# Designing a minibinder against a SnoaL-like domain

The binder covered a surface built mostly from β-strands, with a few adjoining loops, on a SnoaL-like domain-containing protein from Sordariomycetes fungi. It was a 69-residue minibinder that laid two helices against this surface.

Target sequence: MSTIQLANNSTPLAQWVDELFNKIFFQPDDTLATETFNEFVSPDLFARINHSQLSHDQFLEALKQARGKESMSVQASDEVHVWEAPDGSGAGCVAQLVRFTLTDKATGVENKALNLTLANVQVREGKRMLVELTEVAN

Starting binder sequence: SKTRDERLINAFITIVQEFKAYGGTDPEDDEDLQELVYQAMASIGRSEGVSPKEIDKLIKKARKKLKEQ

Predicted starting complex, target first:
Amino acid sequence: MSTIQLANNSTPLAQWVDELFNKIFFQPDDTLATETFNEFVSPDLFARINHSQLSHDQFLEALKQARGKESMSVQASDEVHVWEAPDGSGAGCVAQLVRFTLTDKATGVENKALNLTLANVQVREGKRMLVELTEVAN
Amino acid sequence: SKTRDERLINAFITIVQEFKAYGGTDPEDDEDLQELVYQAMASIGRSEGVSPKEIDKLIKKARKKLKEQ
């Protein structure tokens, strides 16, 4: 995601989700990705990538393996759904269609992808936490 | 609510249209992709307190709209 795209459709929740995904997926610093994941992804995370269901630790391990093999850069992010909880807490749901490029670290070969990514966010002790992630990778 | 229903219907339509444009195959002809999109819509429903049965109804309405296009 580029920050320029967020200006037209961004709510604080959508901006938070985009920043989270950028730090975890779409930048090269593995330490930042891991620290961000541990800080903002709930230990009771339910993740689904296509037909695979993953816990917090399973998703973190998959993330580390993917980051070790490929780098990912966002080409475009289109917000298809934002719901902010009416209690004003900062909780809600964001769904995005994300176009990105995967670059194999060993070969430099690039492949393009489109994912539907759905983030369910709760607020715990005044802090947003990702509690559910659904990805449809095509 | 009606506004909620419209948002969810439009989200489904957009998702289907974008995957079709990307992959060239109509997701409505791909049972596996249909199930994956259903699971995503169900997750949206859980966030807003919309039951899976209600999500099914909204998807049926969305499919009717897609056929009219």

Binder helix 1 crossed the target's Val80, Leu97, Leu114 and Leu116. Helix 2 ran from the target's His51 loop past Leu118 toward Cys93 and Trp83.

All structures and binding outcomes here were computed, with no laboratory measurement behind them. Each candidate carried one mutation and was compared with the reference, the best design so far, which was initially the starting binder.

## The helices around target His81

The first mutation was Leu8Gly, in helix 1, where the leucine only grazed target His81. The prediction: a much worse binder. The candidate could not be placed on the target with confidence. So light a contact hardly explained the loss, and flexible glycine may instead have destabilized the helix.

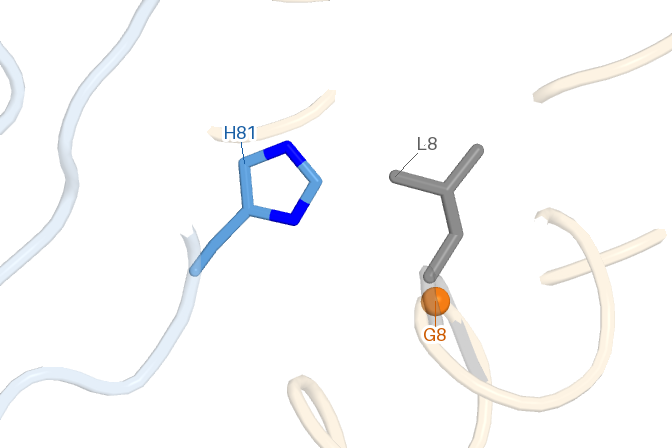
Leu8Gly overlaid on the reference pose near target His81, with the old side chain in gray, the new one in orange and target residues in blue. Dashes in these pictures mark polar contacts in a single prediction; the text counts only contacts that most of the models share.

Consider Ile44Pro, in helix 2, where the isoleucine rested against target His81 and Leu118. Relative to the reference, predicted affinity was sharply lowered, and no reliable binding arrangement emerged. Proline lacks the amide hydrogen needed for helical hydrogen bonding, so it probably distorted the helix as well as removing a hydrophobic contact.

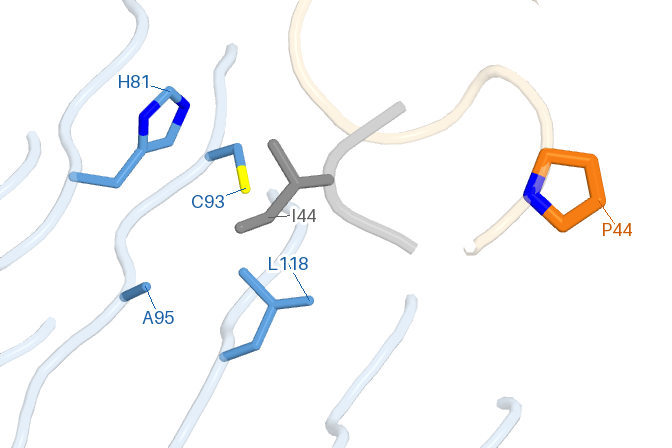
Ile44Pro overlaid on the reference pose, with target His81, Cys93, Ala95 and Leu118.

Ala11Asp replaced a helix 1 alanine that lightly touched target Val80 and His81. When introduced into this binder, it impaired predicted binding. The aspartate packed against Val80 and hydrogen-bonded to His81, while binder Thr14 lost contact with Val80. The new bond may not have repaid the cost of stripping water from a carboxylate beside a valine.

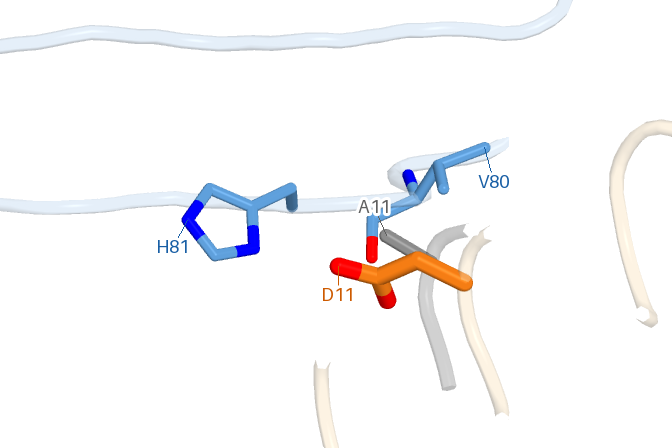
Ala11Asp with target Val80 and His81.

Ile44Gln put a polar amide in place of the isoleucine lying on target His81 and Leu118. The computed result: a far worse binder. Glutamine reached both residues, but binder Phe19 lost target Leu97 and binder Ser43 lost its hydrogen bond to target Asn120, among other shifts. Filling the space was apparently insufficient, which suggested a need for a nonpolar side chain.

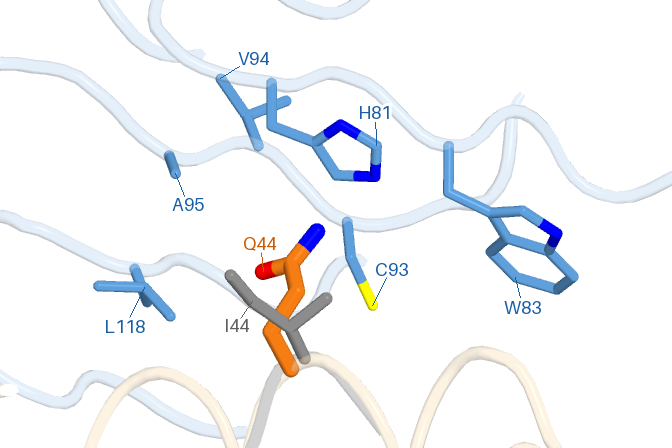
Ile44Gln with target His81, Trp83, Cys93, Val94, Ala95 and Leu118.

## Helix 1 over target Leu97 and Arg99

Next came Glu18Pro. The binder's glutamate packed against target Leu97 and formed a salt bridge with target Arg99. Modelled affinity fell far below that of the reference, and the candidate's position on the target was uncertain. Proline removed the charge and probably disrupted the helix, two effects that could not be separated here.

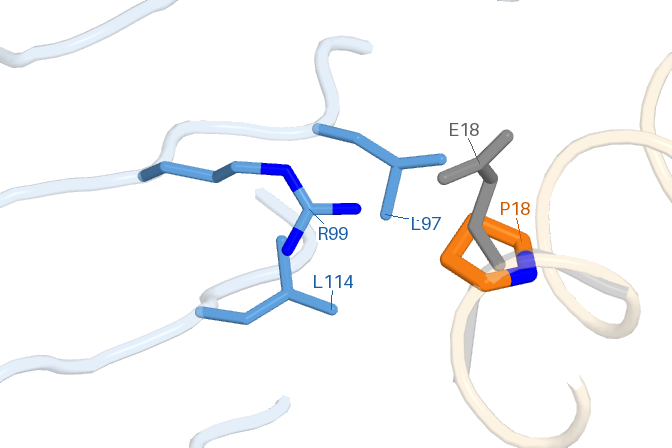
Glu18Pro overlaid on the reference pose, with target Leu97, Arg99 and Leu114.

Glu18Ile exchanged the same glutamate, with its Leu97 contact and Arg99 salt bridge, for a branched hydrocarbon. In this binder, the mutation severely impaired predicted binding. Again there was no dependable model of the complex. Isoleucine might have suited Leu97, but it offered nothing to the charged arginine.

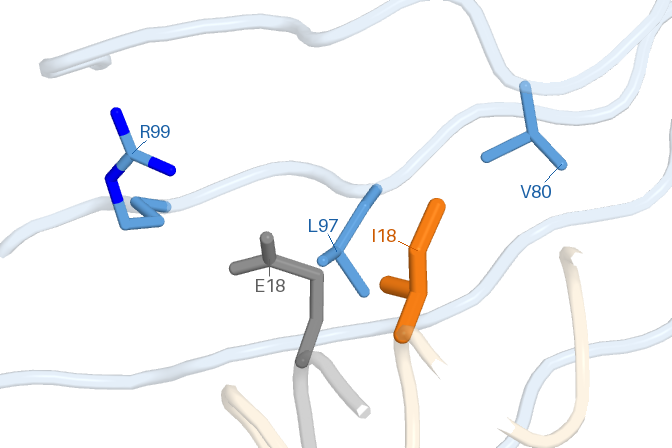
Glu18Ile with target Val80, Leu97 and Arg99.

Phe19Tyr added a hydroxyl to a binder ring nestled among target Leu97, Leu114, Leu116, Val136 and Asn138. The prediction: a much worse binder, with no trustworthy placement on the target. This largely hydrophobic patch plausibly had neither room nor a suitable hydrogen-bonding partner for the hydroxyl.

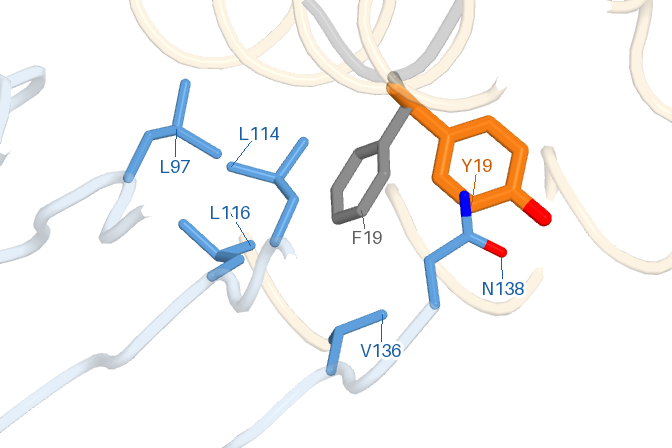
Phe19Tyr overlaid on the reference pose, with target Leu97, Leu114, Leu116, Val136 and Asn138.

## The edges at target His81 and His51

Consider Leu8Tyr, at the binder leucine that brushed target His81. Relative to the reference, predicted affinity was neither appreciably raised nor lowered. Tyrosine packed more fully against His81, and neighboring contacts shifted, with binder Ile15 gaining target Leu97. The mutation was not kept. Alongside the glycine result, it suggested that this position needed a substantial side chain, perhaps to support the helix, but was flexible about its shape.

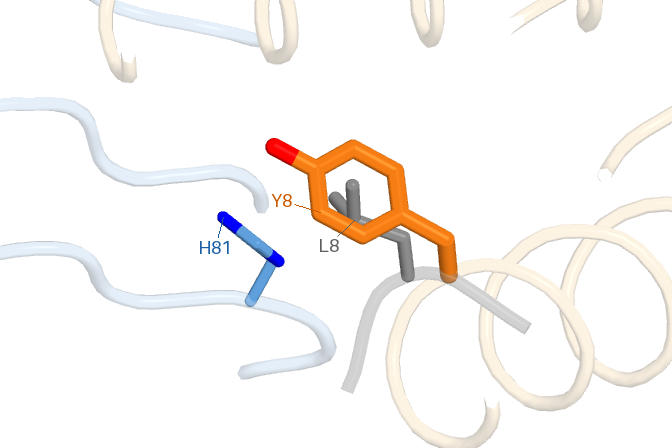
Leu8Tyr with target His81.

Asp32His altered a helix 2 aspartate that both packed against and hydrogen-bonded to target His51. Once introduced, it weakened predicted binding. The new histidine made only glancing contact with His51, and the hydrogen bond was gone. The compact carboxylate was probably the better-placed acceptor for this loop residue.

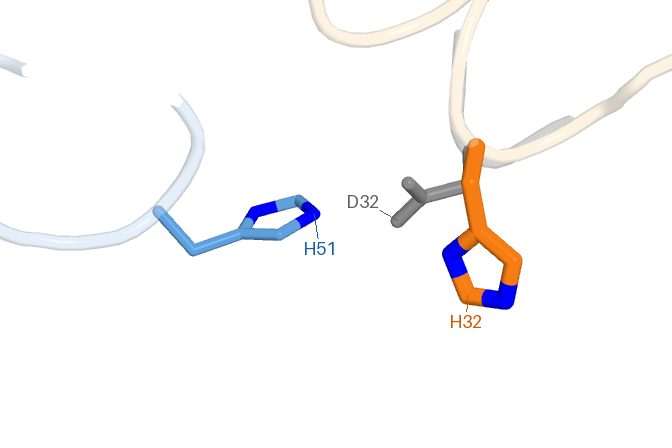
Asp32His with target His51.

## Helix 1 across the target's strands

Ile15Pro changed the binder isoleucine that lay against target Val80 and Leu116. The computed outcome: a far worse binder. No convincing bound arrangement was found. Proline likely bent helix 1 while also giving up hydrophobic packing near the middle of its contact face.

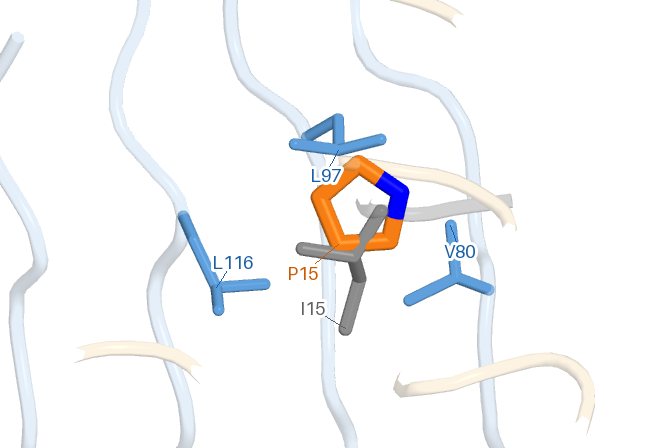
Ile15Pro overlaid on the reference pose, with target Val80, Leu97 and Leu116.

With Glu18Met, a long, uncharged side chain replaced the glutamate that touched target Leu97 and paired with Arg99. Predicted affinity was greatly lowered relative to the reference. Methionine kept the Leu97 contact but could form no salt bridge. Binder Tyr22 now packed against Arg99, losing its contact with target Ala113 and its hydrogen bond to the backbone of target Lys112. Since methionine favors helices, the missing charge seemed the likelier cause.

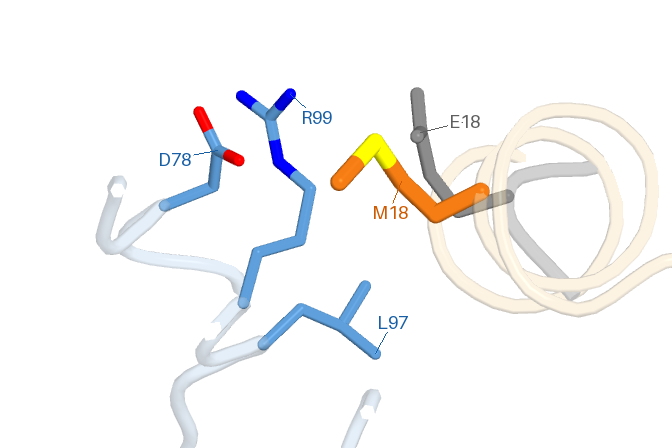
Glu18Met with target Asp78, Leu97 and Arg99.

Tyr22Ala removed the binder ring that packed against target Ala113 and Leu114, along with its hydrogen bond to the Lys112 backbone. In this binder, it strongly impaired modelled binding. Alanine only skimmed target Arg99 and Leu114. The tyrosine had probably anchored this end of helix 1 through both its broad surface and its hydroxyl.

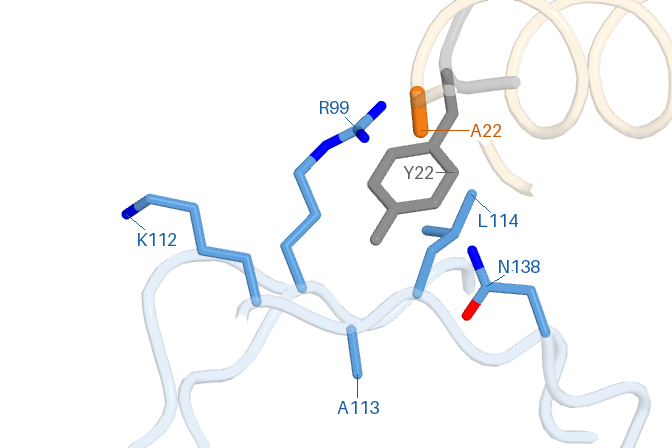
Tyr22Ala with target Arg99, Lys112, Ala113, Leu114 and Asn138.

## Helix 2 beside target Trp83

Glu48Pro replaced a binder glutamate that hydrogen-bonded to target His81 and leaned on Trp83. The prediction: a much worse binder. Proline retained the Trp83 contact but not the hydrogen bond, and binder Ser43 lost its bonds to target Asn120 and Glu132. Those losses a turn or so away suggested that helix 2 had shifted or deformed.

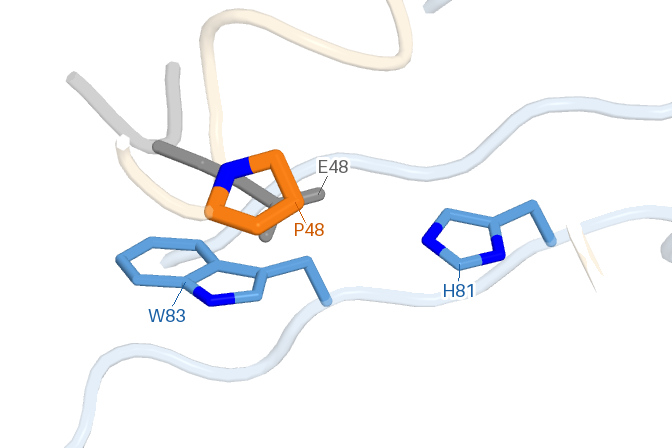
Glu48Pro with target His81 and Trp83.

## Binder side chains around target Leu97

Consider Glu18Lys, which reversed the charge of the residue that contacted target Leu97 and bridged to Arg99. Predicted affinity stayed about level with the reference. Lysine still packed against Leu97 but formed its salt bridge with target Asp78. Binder Tyr22 also hydrogen-bonded to Asp78, giving up Lys112 and Ala113. The mutation was not adopted, but it helped interpret the position: both charged residues found a partner, whereas all three uncharged ones fared badly. A salt bridge of either polarity appeared to be what mattered.

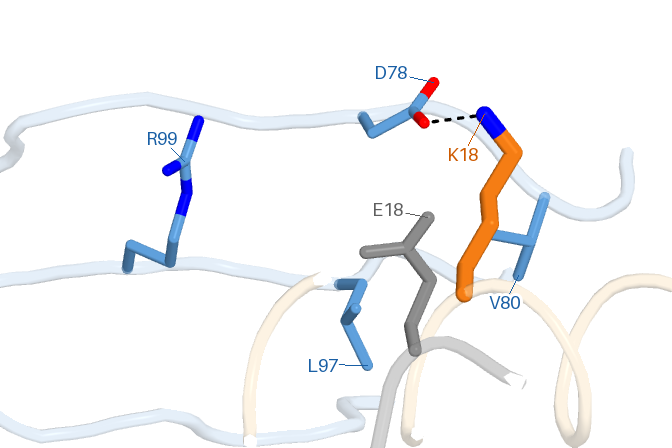
Glu18Lys with target Asp78, Val80, Leu97 and Arg99.

Phe19Leu shrank the binder side chain surrounded by target Leu97, Leu114, Leu116, Val136 and Asn138. When introduced, it had little effect on predicted binding. Leucine only brushed Leu114 and Asn138, but new helix 2 contacts may have compensated: binder Gln39 met target Arg48, Ala40 met Leu118, and Ser43 hydrogen-bonded to Thr134 in place of Asn120. The site seemed to tolerate lost bulk better than an added hydroxyl. The starting binder remained the reference.

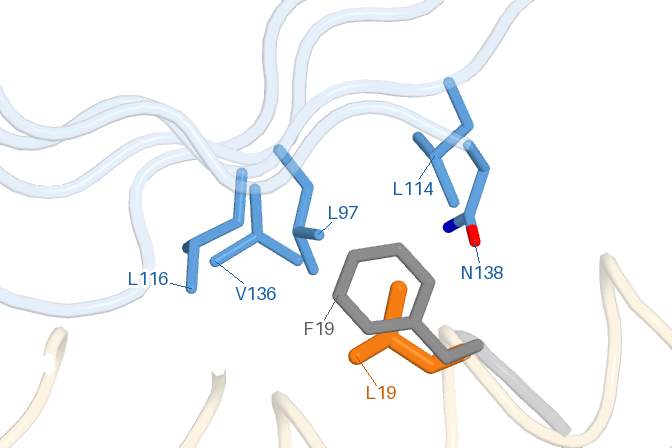
Phe19Leu with target Leu97, Leu114, Leu116, Val136 and Asn138.

## Helix 2 over target Cys93 and Asn120

Ser43Phe replaced a small binder residue that hydrogen-bonded to target Asn120 and Glu132. The computed result: a better binder, which became the reference. The ring spread across target Cys93, Leu118, Ala119, Asn120, Glu132 and Thr134. Binder Ala40 also gained target Leu118 and Ile44 gained Ala95, although Thr14 lost Val80. Broad packing probably outweighed the serine's hydrogen bonds, which water could also have supplied.

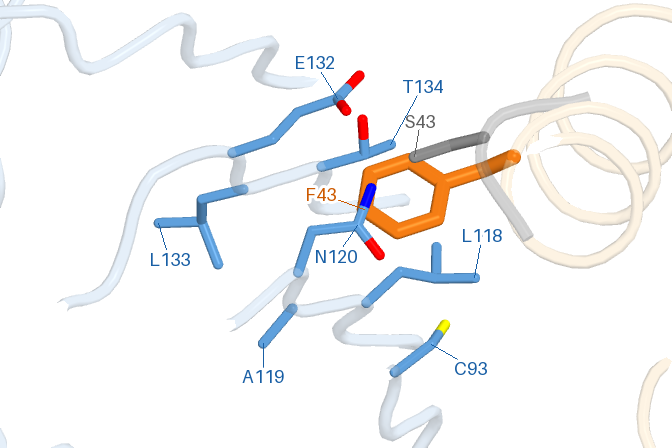
Ser43Phe with target Cys93, Leu118, Ala119, Asn120, Glu132, Leu133 and Thr134.

Consider Ser47Phe, made in the binder already carrying Phe43, at a serine that packed only against target Cys93. Relative to this new reference, predicted affinity was raised, and the mutation was kept. Phenylalanine packed against target Trp83, Cys93 and Asn120, and also made a backbone hydrogen bond with Trp83. Binder Arg7 and Glu48 gained packing with target His81, as did Tyr22 with Lys112. One helical turn from Phe43, the second ring likely extended the same nonpolar contact surface.

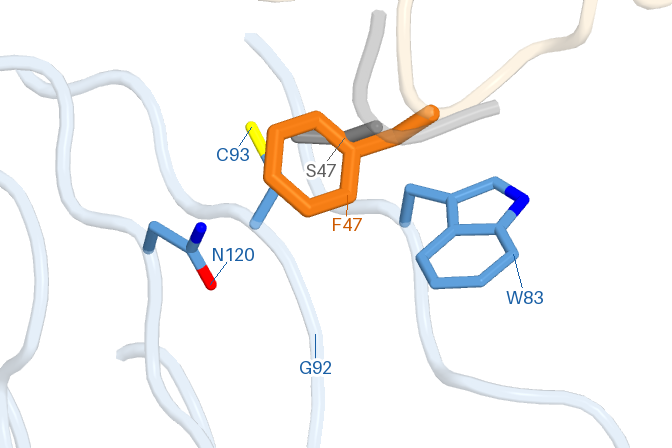
Ser47Phe with target Trp83, Gly92, Cys93 and Asn120.

## What the target wanted from a binder

The best design combined Ser43Phe and Ser47Phe. It was predicted to bind far better than the starting binder, through a confidently modelled interface.

Final binder sequence: SKTRDERLINAFITIVQEFKAYGGTDPEDDEDLQELVYQAMAFIGRFEGVSPKEIDKLIKKARKKLKEQ

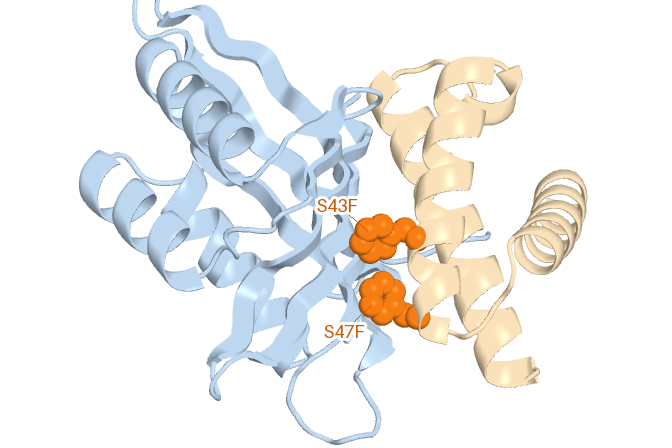
The final complex, with the target in pale blue, the binder in pale orange and the side chains at 43 and 47 as orange spheres.

On helix 2, the predictions favored large hydrophobic rings at binder positions 43 and 47, covering the target around Trp83, Cys93, Leu118 and Asn120. They also favored retaining nonpolar Ile44 over target Leu118, with Asp32 and Glu48 hydrogen-bonding to target His51 and His81, respectively. Positions 15 and 48 were tested only with proline, so their side-chain preferences remained less certain.

On helix 1, the predictions favored hydrophobic residues at 15 and 19, a long charged residue at 18 able to reach target Arg99 or Asp78, and tyrosine at 22 beside target Lys112 to Leu114. Position 8 accepted leucine or tyrosine.

They disfavored proline in the contacting helices, glycine at 8, the uncharged replacements tried at 18, histidine at 32 and trimming Tyr22 to alanine. They also argued against placing polar groups against hydrophobic target residues, as with Asp11, Tyr19 and Gln44 in the binder.